Stepwise changes to an antibody Fv designed against bacterio-opsin activator

The target was bacterio-opsin activator, represented by this sequence: MPDPSTLRDSTQIVLAASELDGLREQLESEFTVTVFPLEHDGEEEYVRIIGSPVVIQEVAQFLTRNGVDLP

The starting Fv, with its heavy chain (HC) and light chain (LC) each numbered sequentially, was: VH: QVQLVQSGAEVKKPGASVKVSCKAFGYTFTSNYIHWVRQAPGQGLEWVGWINAYSGRTNYAQKFQGRVTMTRDTSISTAYMELSRLRSDDTAVYYCARDNITDPESMIWGQGTMVTVSS VL: DIQMTQSPSSVSASVGDRVTIACRASESVDNYVNWYQQRPGKAPQLLIYAADKLKSGVPSRFSGSGSGTDFTLTINSLQPEDFATYYCQQDYGASLTFGGGTKLEIK

Predicted complex (target, then binder):
């Protein structure tokens, strides 16, 4: 599990890749973000979503609207 | 030039269904949500649900679960709301509204569709 | 299931007055609050988004403030066209909710 203090700040959101199931295509096509896979030590795969502060706030709204719990 | 145009007024009997349409002009329909909001005579605004025009996903207010279906046809940039098992307290003006998370200023509303449910 | 409690439910005021309308959320909604104006017989229109951002074309006499749970809409120097019903609305979670509305009437 990634360090909780790095799961979200003004330029990124880190979450389990499974939280983006069915959302990733729209996320990457509609928002100016880059999504990186994170190296992990466990069974869960994590990703990092990176963008400007305004865009990350928009992404947070998009994810919560779709039922994703954010850090 | 950007606008939402809704279908005309409907008069229905209790137990029937109604399907209201909302056609979009002047913007990219699939990059947006369409909300449906109703207003009973003399009352406030009540959110019914949204449809993600990109994916077709929906979310309905708990009050309408099981009675409402929202759909869209991307080839004609049109969203639909169907409400079944109508009762008199469903009498209201039904609005559609455009919602784009990346451009909140682009919010616009349709002109509204009066649905009257009476015996 | 976030409740939006709007007050007052109505206010009577004169042209030139300053009016403040309050909206309280049952839990934090950050700054995801919109304000709408609805004139009789018309669809609502967006005035303010993200709590304090004025939509282009809305007169500067309108302003919004707040974050978390407490939000206000202020209208400075009321004009005749401002007599309408005003609604706050949260857009934080998957479901949206409106405040009960504030009817602004001419005194």

All structures were computed, so every effect on binding is a prediction rather than a measurement.

Candidate 1 combined HC T102S with LC A94K, and the predicted effect relative to the starting Fv was positive. In CDR-H3, Thr102 had rested against target Phe31 and Glu58. The serine kept Phe31, gave up Glu58 and formed a hydrogen bond to the backbone of target Glu30, perhaps because a hydroxyl without a neighboring methyl group could orient more freely. In CDR-L3, Ala94 had touched target Arg65, whereas the longer lysine reached target Gly67. HC Ser31 also came into contact with Glu30. Neither change could be credited alone, and both were carried forward as the working design.

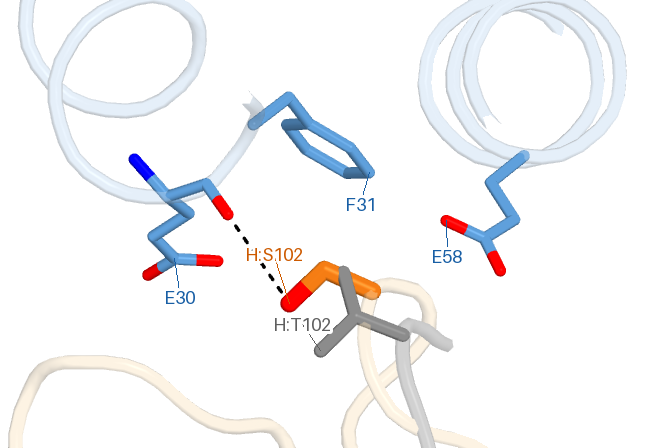
HC T102S beside target Glu30, Phe31 and Glu58, with the old side chain in gray, the new one in orange and target residues in blue. These views use one predicted model apiece and draw its polar contacts as dashes; only those that persist from model to model count as bonds in the text.

Candidate 2 carried HC T30G and HC Y54N, with a neutral predicted effect. HC Thr30 had only grazed target Glu30, but HC Tyr54 in CDR-H2 had hydrogen-bonded to target Glu25 and lain against Glu25 and Gln26. Neither replacement made a lasting contact. That these interactions could be lost at no evident cost suggested that this patch contributed little. The working design was unchanged.

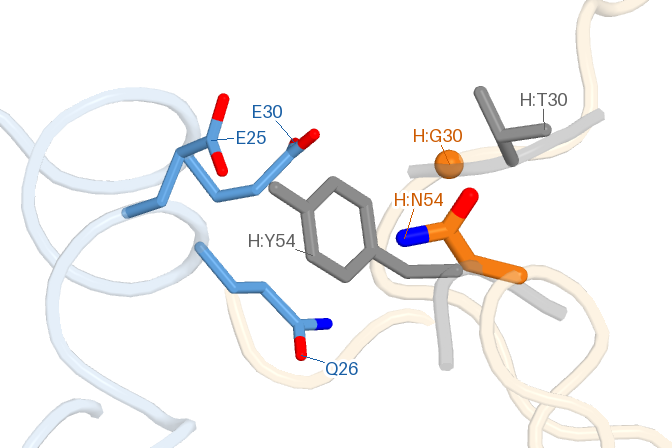
HC Y54N and HC T30G with target Glu25, Gln26 and Glu30.

For candidate 3, HC P104M with LC Y32E, the predicted effect was strongly negative. LC Tyr32 in CDR-L1 had packed against target Gln57 and Gln61 and hydrogen-bonded to the Gln57 backbone, while HC Pro104 had scarcely reached target Glu58. The variant could not be placed reliably on the target, so its contacts were unknown. Glutamate offers neither an aromatic face nor a hydroxyl donor, which was one plausible cause, although removing the proline might also have loosened CDR-H3. Both changes were discarded.

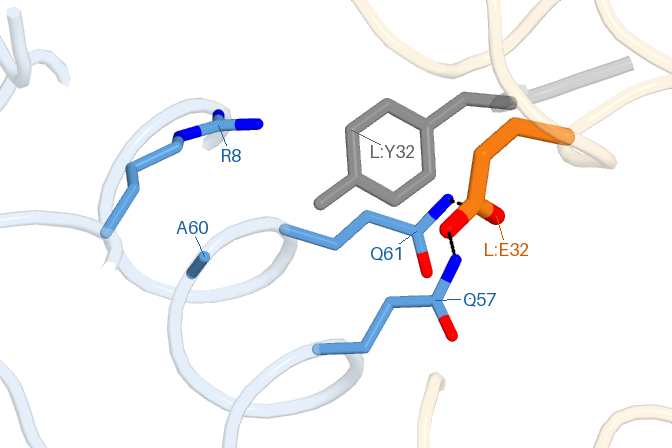
LC Y32E with target Arg8, Gln57, Ala60 and Gln61.

HC Y54F and LC G93A, in candidate 4, had a negative predicted effect. The phenylalanine still lay against target Glu25 and Gln26 but lacked the hydrogen bond to Glu25. LC Gly93 had lightly brushed target Thr64 and Arg65, and the alanine made no persistent contact. Next to it, LC Lys94 shifted from target Gly67 to Arg65. Since candidate 2 had tolerated losing the Tyr54 contacts altogether, a disturbance of CDR-L3 by the added methyl group seemed the likelier cause, though it was not tested alone. The pair was not kept.

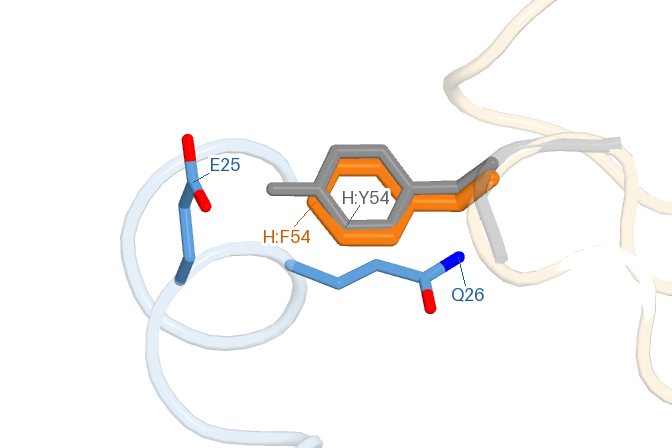
HC Y54F with target Glu25 and Gln26.

Candidate 5 introduced LC N31D and LC A50V, and the predicted effect was strongly negative. Both positions faced target Gln57, with LC Asn31 forming a hydrogen bond to it and LC Ala50, in CDR-L2, making marginal contact. No dependable model of the new complex emerged. Aspartate replaces the amide donor with a negative charge, and valine adds branched bulk, so either could have upset the fit around Gln57. The working design stayed as it was.

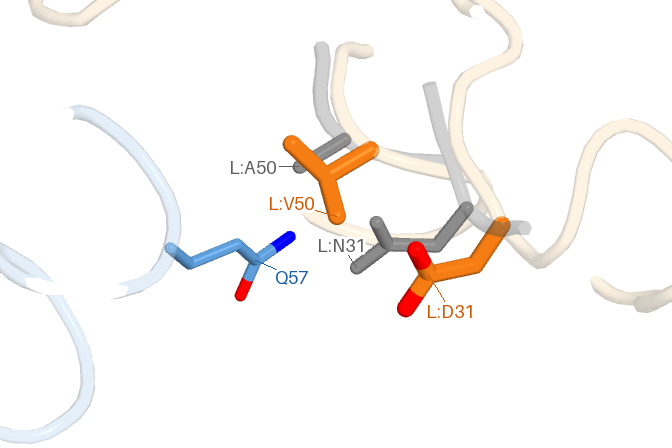
LC N31D and LC A50V near target Gln57, with the variant overlaid on the working design's pose.

In candidate 6, HC N32S and HC S102D together gave a strongly negative predicted effect. HC Asn32 had made only slight contact with target Glu30, whereas HC Ser102 had bonded to its backbone and packed against target Phe31. The variant's position on the target was uncertain. A carboxylate close to target Glu30 and Glu58 would be expected to meet repulsion, but a contribution from N32S could not be excluded. Neither change was retained.

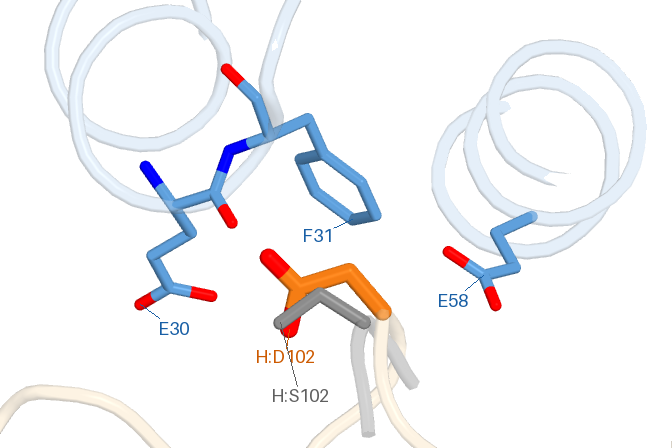
HC S102D near target Glu30, Phe31 and Glu58, with the variant overlaid on the working design's pose.

Candidate 7 paired LC N31L with LC Y32S, and its predicted effect was negative. The original CDR-L1 residues had both hydrogen-bonded to target Gln57, and the tyrosine had also covered Gln57 and Gln61. The new contacts could not be read because the modeled arrangement was unreliable. A leucine side chain cannot form hydrogen bonds, and serine is much shorter than tyrosine, so the loop had probably lost its means of engaging these glutamines. The candidate was set aside.

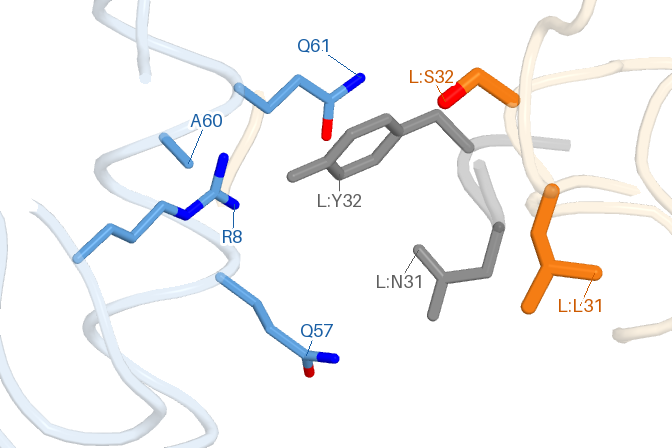
LC Y32S and LC N31L with target Arg8, Gln57, Ala60 and Gln61.

The predicted effect of candidate 8, the single change LC D30L, was neutral. Neither the aspartate nor the leucine made sustained contact with the target. This CDR-L1 position apparently lay outside the binding surface, which would explain why exchanging a charge for a hydrophobic group mattered little. The working design kept the aspartate.

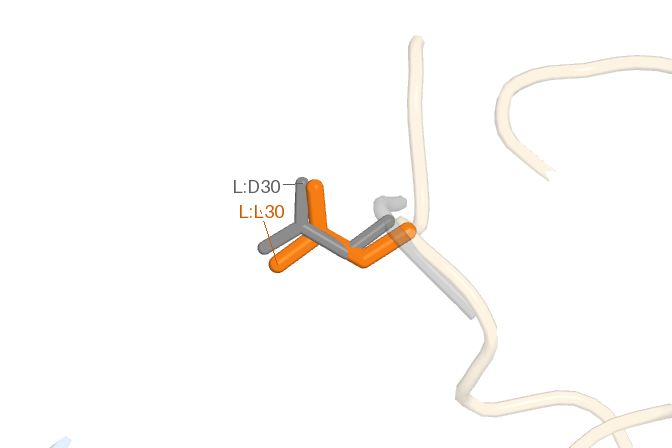
LC D30L, with no target residue near enough to be drawn.

Candidate 9 contained only HC Y33F and had a positive predicted effect. In the working design, this CDR-H1 tyrosine had packed against target Phe62 and Arg65 and hydrogen-bonded to target Asn66. Phenylalanine preserved the packing and lost the bond, so the contacts alone did not explain the gain. One possibility was that the hydroxyl cost more to remove from water than its hydrogen bond returned. The change entered the working design.

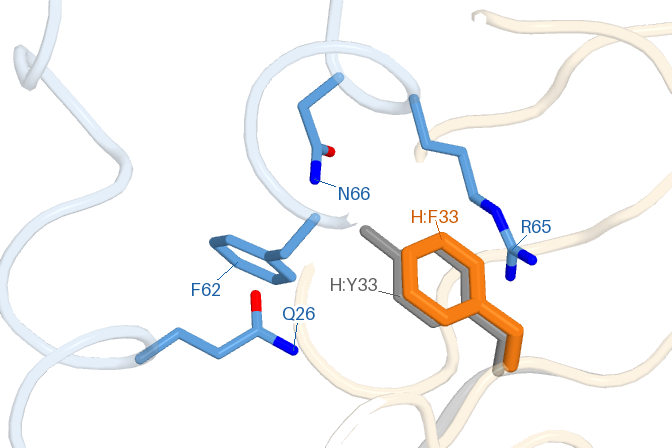
HC Y33F with target Gln26, Phe62, Arg65 and Asn66.

With HC W50D, candidate 10, the predicted effect was negative. The CDR-H2 tryptophan had lain against target Arg65, which the aspartate hardly reached. New contacts appeared between HC Phe33 and target Asn66, HC Asn59 and the Arg65 backbone, and LC Lys94 and target Thr64, while HC Ser102 lost its bond to the backbone of target Glu30. Although an acid might seem a natural partner for arginine, it formed no salt bridge. The broad indole ring, which can support a guanidinium group, appeared to suit this site better, and the tryptophan was retained.

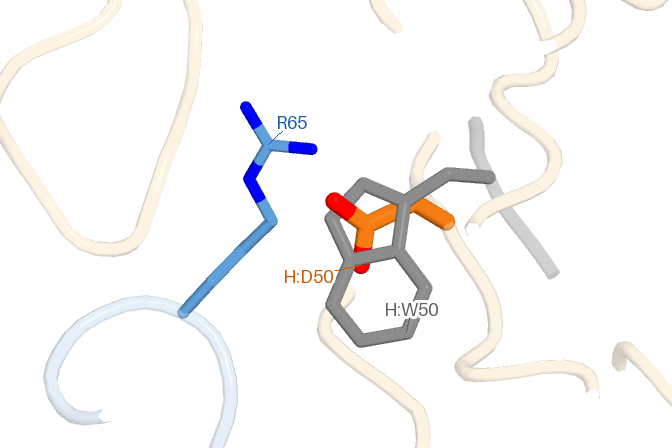
HC W50D with target Arg65.

Candidate 11 joined HC I101F to LC Y32V, for a strongly negative predicted effect. HC Ile101 in CDR-H3 had sat at the center of the interface, among target Phe31, Glu58, Gln61, Phe62 and Arg65, and LC Tyr32 had engaged target Gln57 and Gln61. Modeling gave no trustworthy placement for the variant. A rigid phenyl ring may have been too large for the isoleucine's pocket, and valine lacks the tyrosine's reach and hydroxyl. The two effects could not be separated, and both changes were dropped.

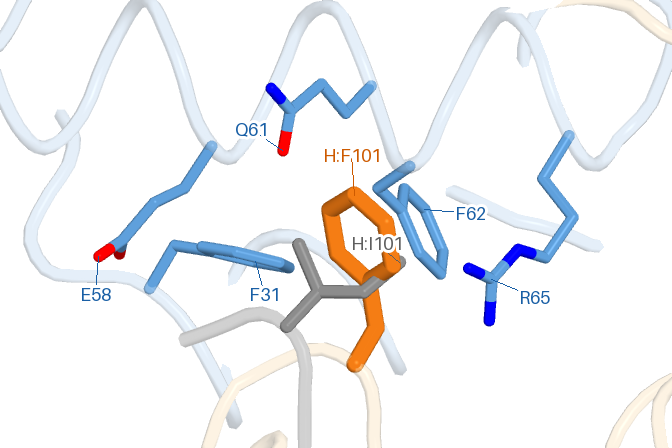
HC I101F with target Phe31, Glu58, Gln61, Phe62 and Arg65.

HC I101H and LC G93L made up candidate 12, whose predicted effect was strongly negative. The binding geometry was again unresolved. Histidine would have put a polar ring where isoleucine had met target Phe31 and Phe62, while leucine would have added bulk where glycine had skirted target Thr64 and Arg65. The result was consistent with tight constraints at either position, without showing which dominated. The working design was left unaltered.

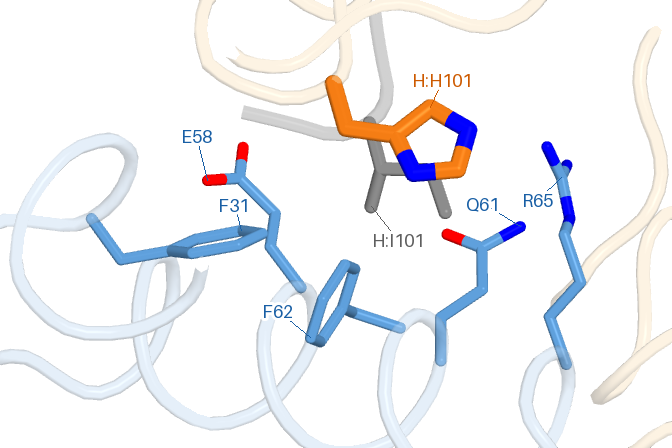
HC I101H among target Phe31, Glu58, Gln61, Phe62 and Arg65, with the variant overlaid on the working design's pose.

Candidate 13 carried HC N32G and HC R57K, and the predicted effect was positive. Where HC Asn32 had only brushed target Glu30, the glycine formed a hydrogen bond to it through its own backbone. In CDR-H2, Lys57 preserved the bond that Arg57 had made to the backbone of target Asn66. Glycine's flexibility may have let CDR-H1 approach Glu30, but the lysine could also have contributed. Both changes were adopted into the working design.

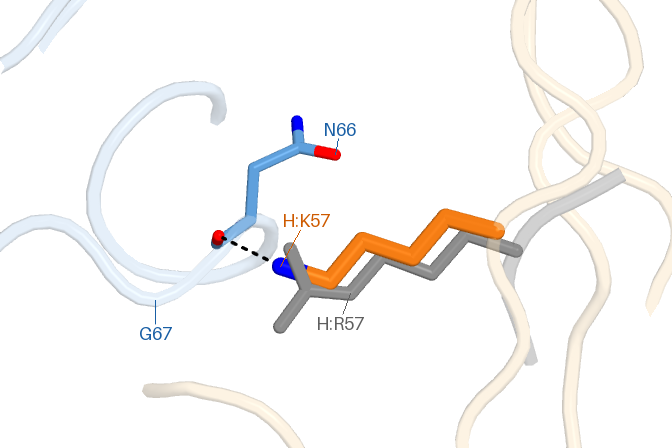
HC R57K with target Asn66 and Gly67.

For candidate 14, HC N100S with the reversion LC K94A, the predicted effect was neutral. HC Asn100 had been in faint contact with target Glu30, and the serine had no stable partner on the target. LC Lys94, which by then touched target Arg65 and Gly67, gave way to an alanine that touched only Arg65. The Gly67 contact therefore looked dispensable. This hinted that T102S had mattered more in candidate 1, although the different background and the accompanying change left that open. The working design was not updated.

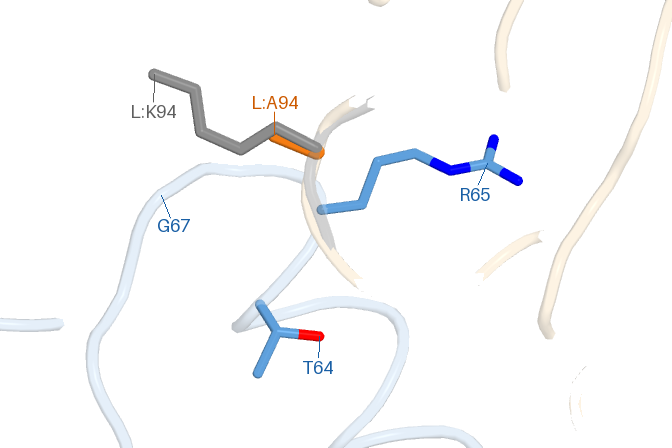
LC K94A with target Thr64, Arg65 and Gly67.

Candidate 15, HC Y54H alone, had a neutral predicted effect. Histidine maintained the packing against target Glu25 and Gln26 but not the hydrogen bond to Glu25. This supported the inference that the bond was worth little and that LC G93A had been the more probable liability in candidate 4. The tyrosine stayed in place.

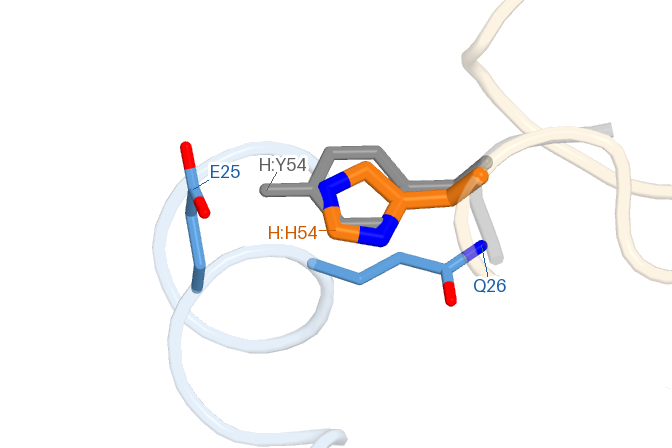
HC Y54H with target Glu25 and Gln26.

The best design overall was candidate 13, which contained HC N32G, Y33F, R57K and T102S together with LC A94K. Relative to the starting Fv, their combined predicted effect was strongly positive, and the interface was modeled with confidence. Its sequence was: VH: QVQLVQSGAEVKKPGASVKVSCKAFGYTFTSGFIHWVRQAPGQGLEWVGWINAYSGKTNYAQKFQGRVTMTRDTSISTAYMELSRLRSDDTAVYYCARDNISDPESMIWGQGTMVTVSS VL: DIQMTQSPSSVSASVGDRVTIACRASESVDNYVNWYQQRPGKAPQLLIYAADKLKSGVPSRFSGSGSGTDFTLTINSLQPEDFATYYCQQDYGKSLTFGGGTKLEIK

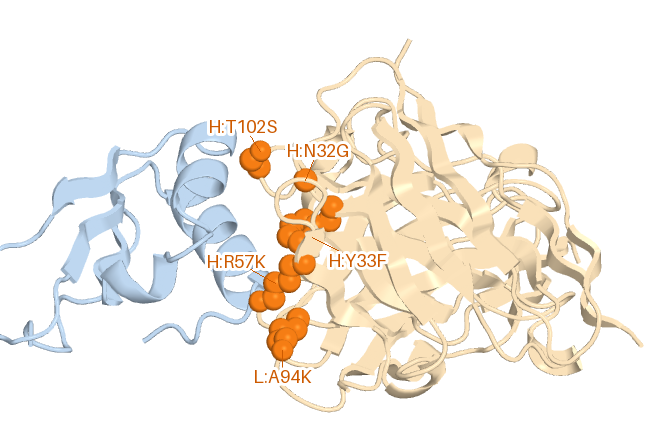
The whole final complex, with the target in pale blue, the Fv in pale orange and side chains that differ from the start as orange spheres.

Taken together, the predictions favored a binder with a branched aliphatic residue, HC Ile101, seated against target Phe31 and Phe62, and a mixed aromatic and acidic enclosure for target Arg65. In that enclosure, HC Phe33 and Trp50 supplied packing, with phenylalanine preferred to tyrosine and tryptophan to aspartate. HC Asp99 and LC Asp91 formed salt bridges and HC His35 a hydrogen bond, although these were never varied. Target Gln57 and Gln61 were best served by the amide of LC Asn31 and the phenolic ring of LC Tyr32, and target Glu30 by small, uncharged residues at HC 32 and 102. HC 54 and LC 30 and 94 appeared more permissive. On the evidence of paired changes, the predictions disfavored rings at HC 101, acids at HC 102 or LC 31, any replacement tried for LC Tyr32, and added bulk at LC Gly93.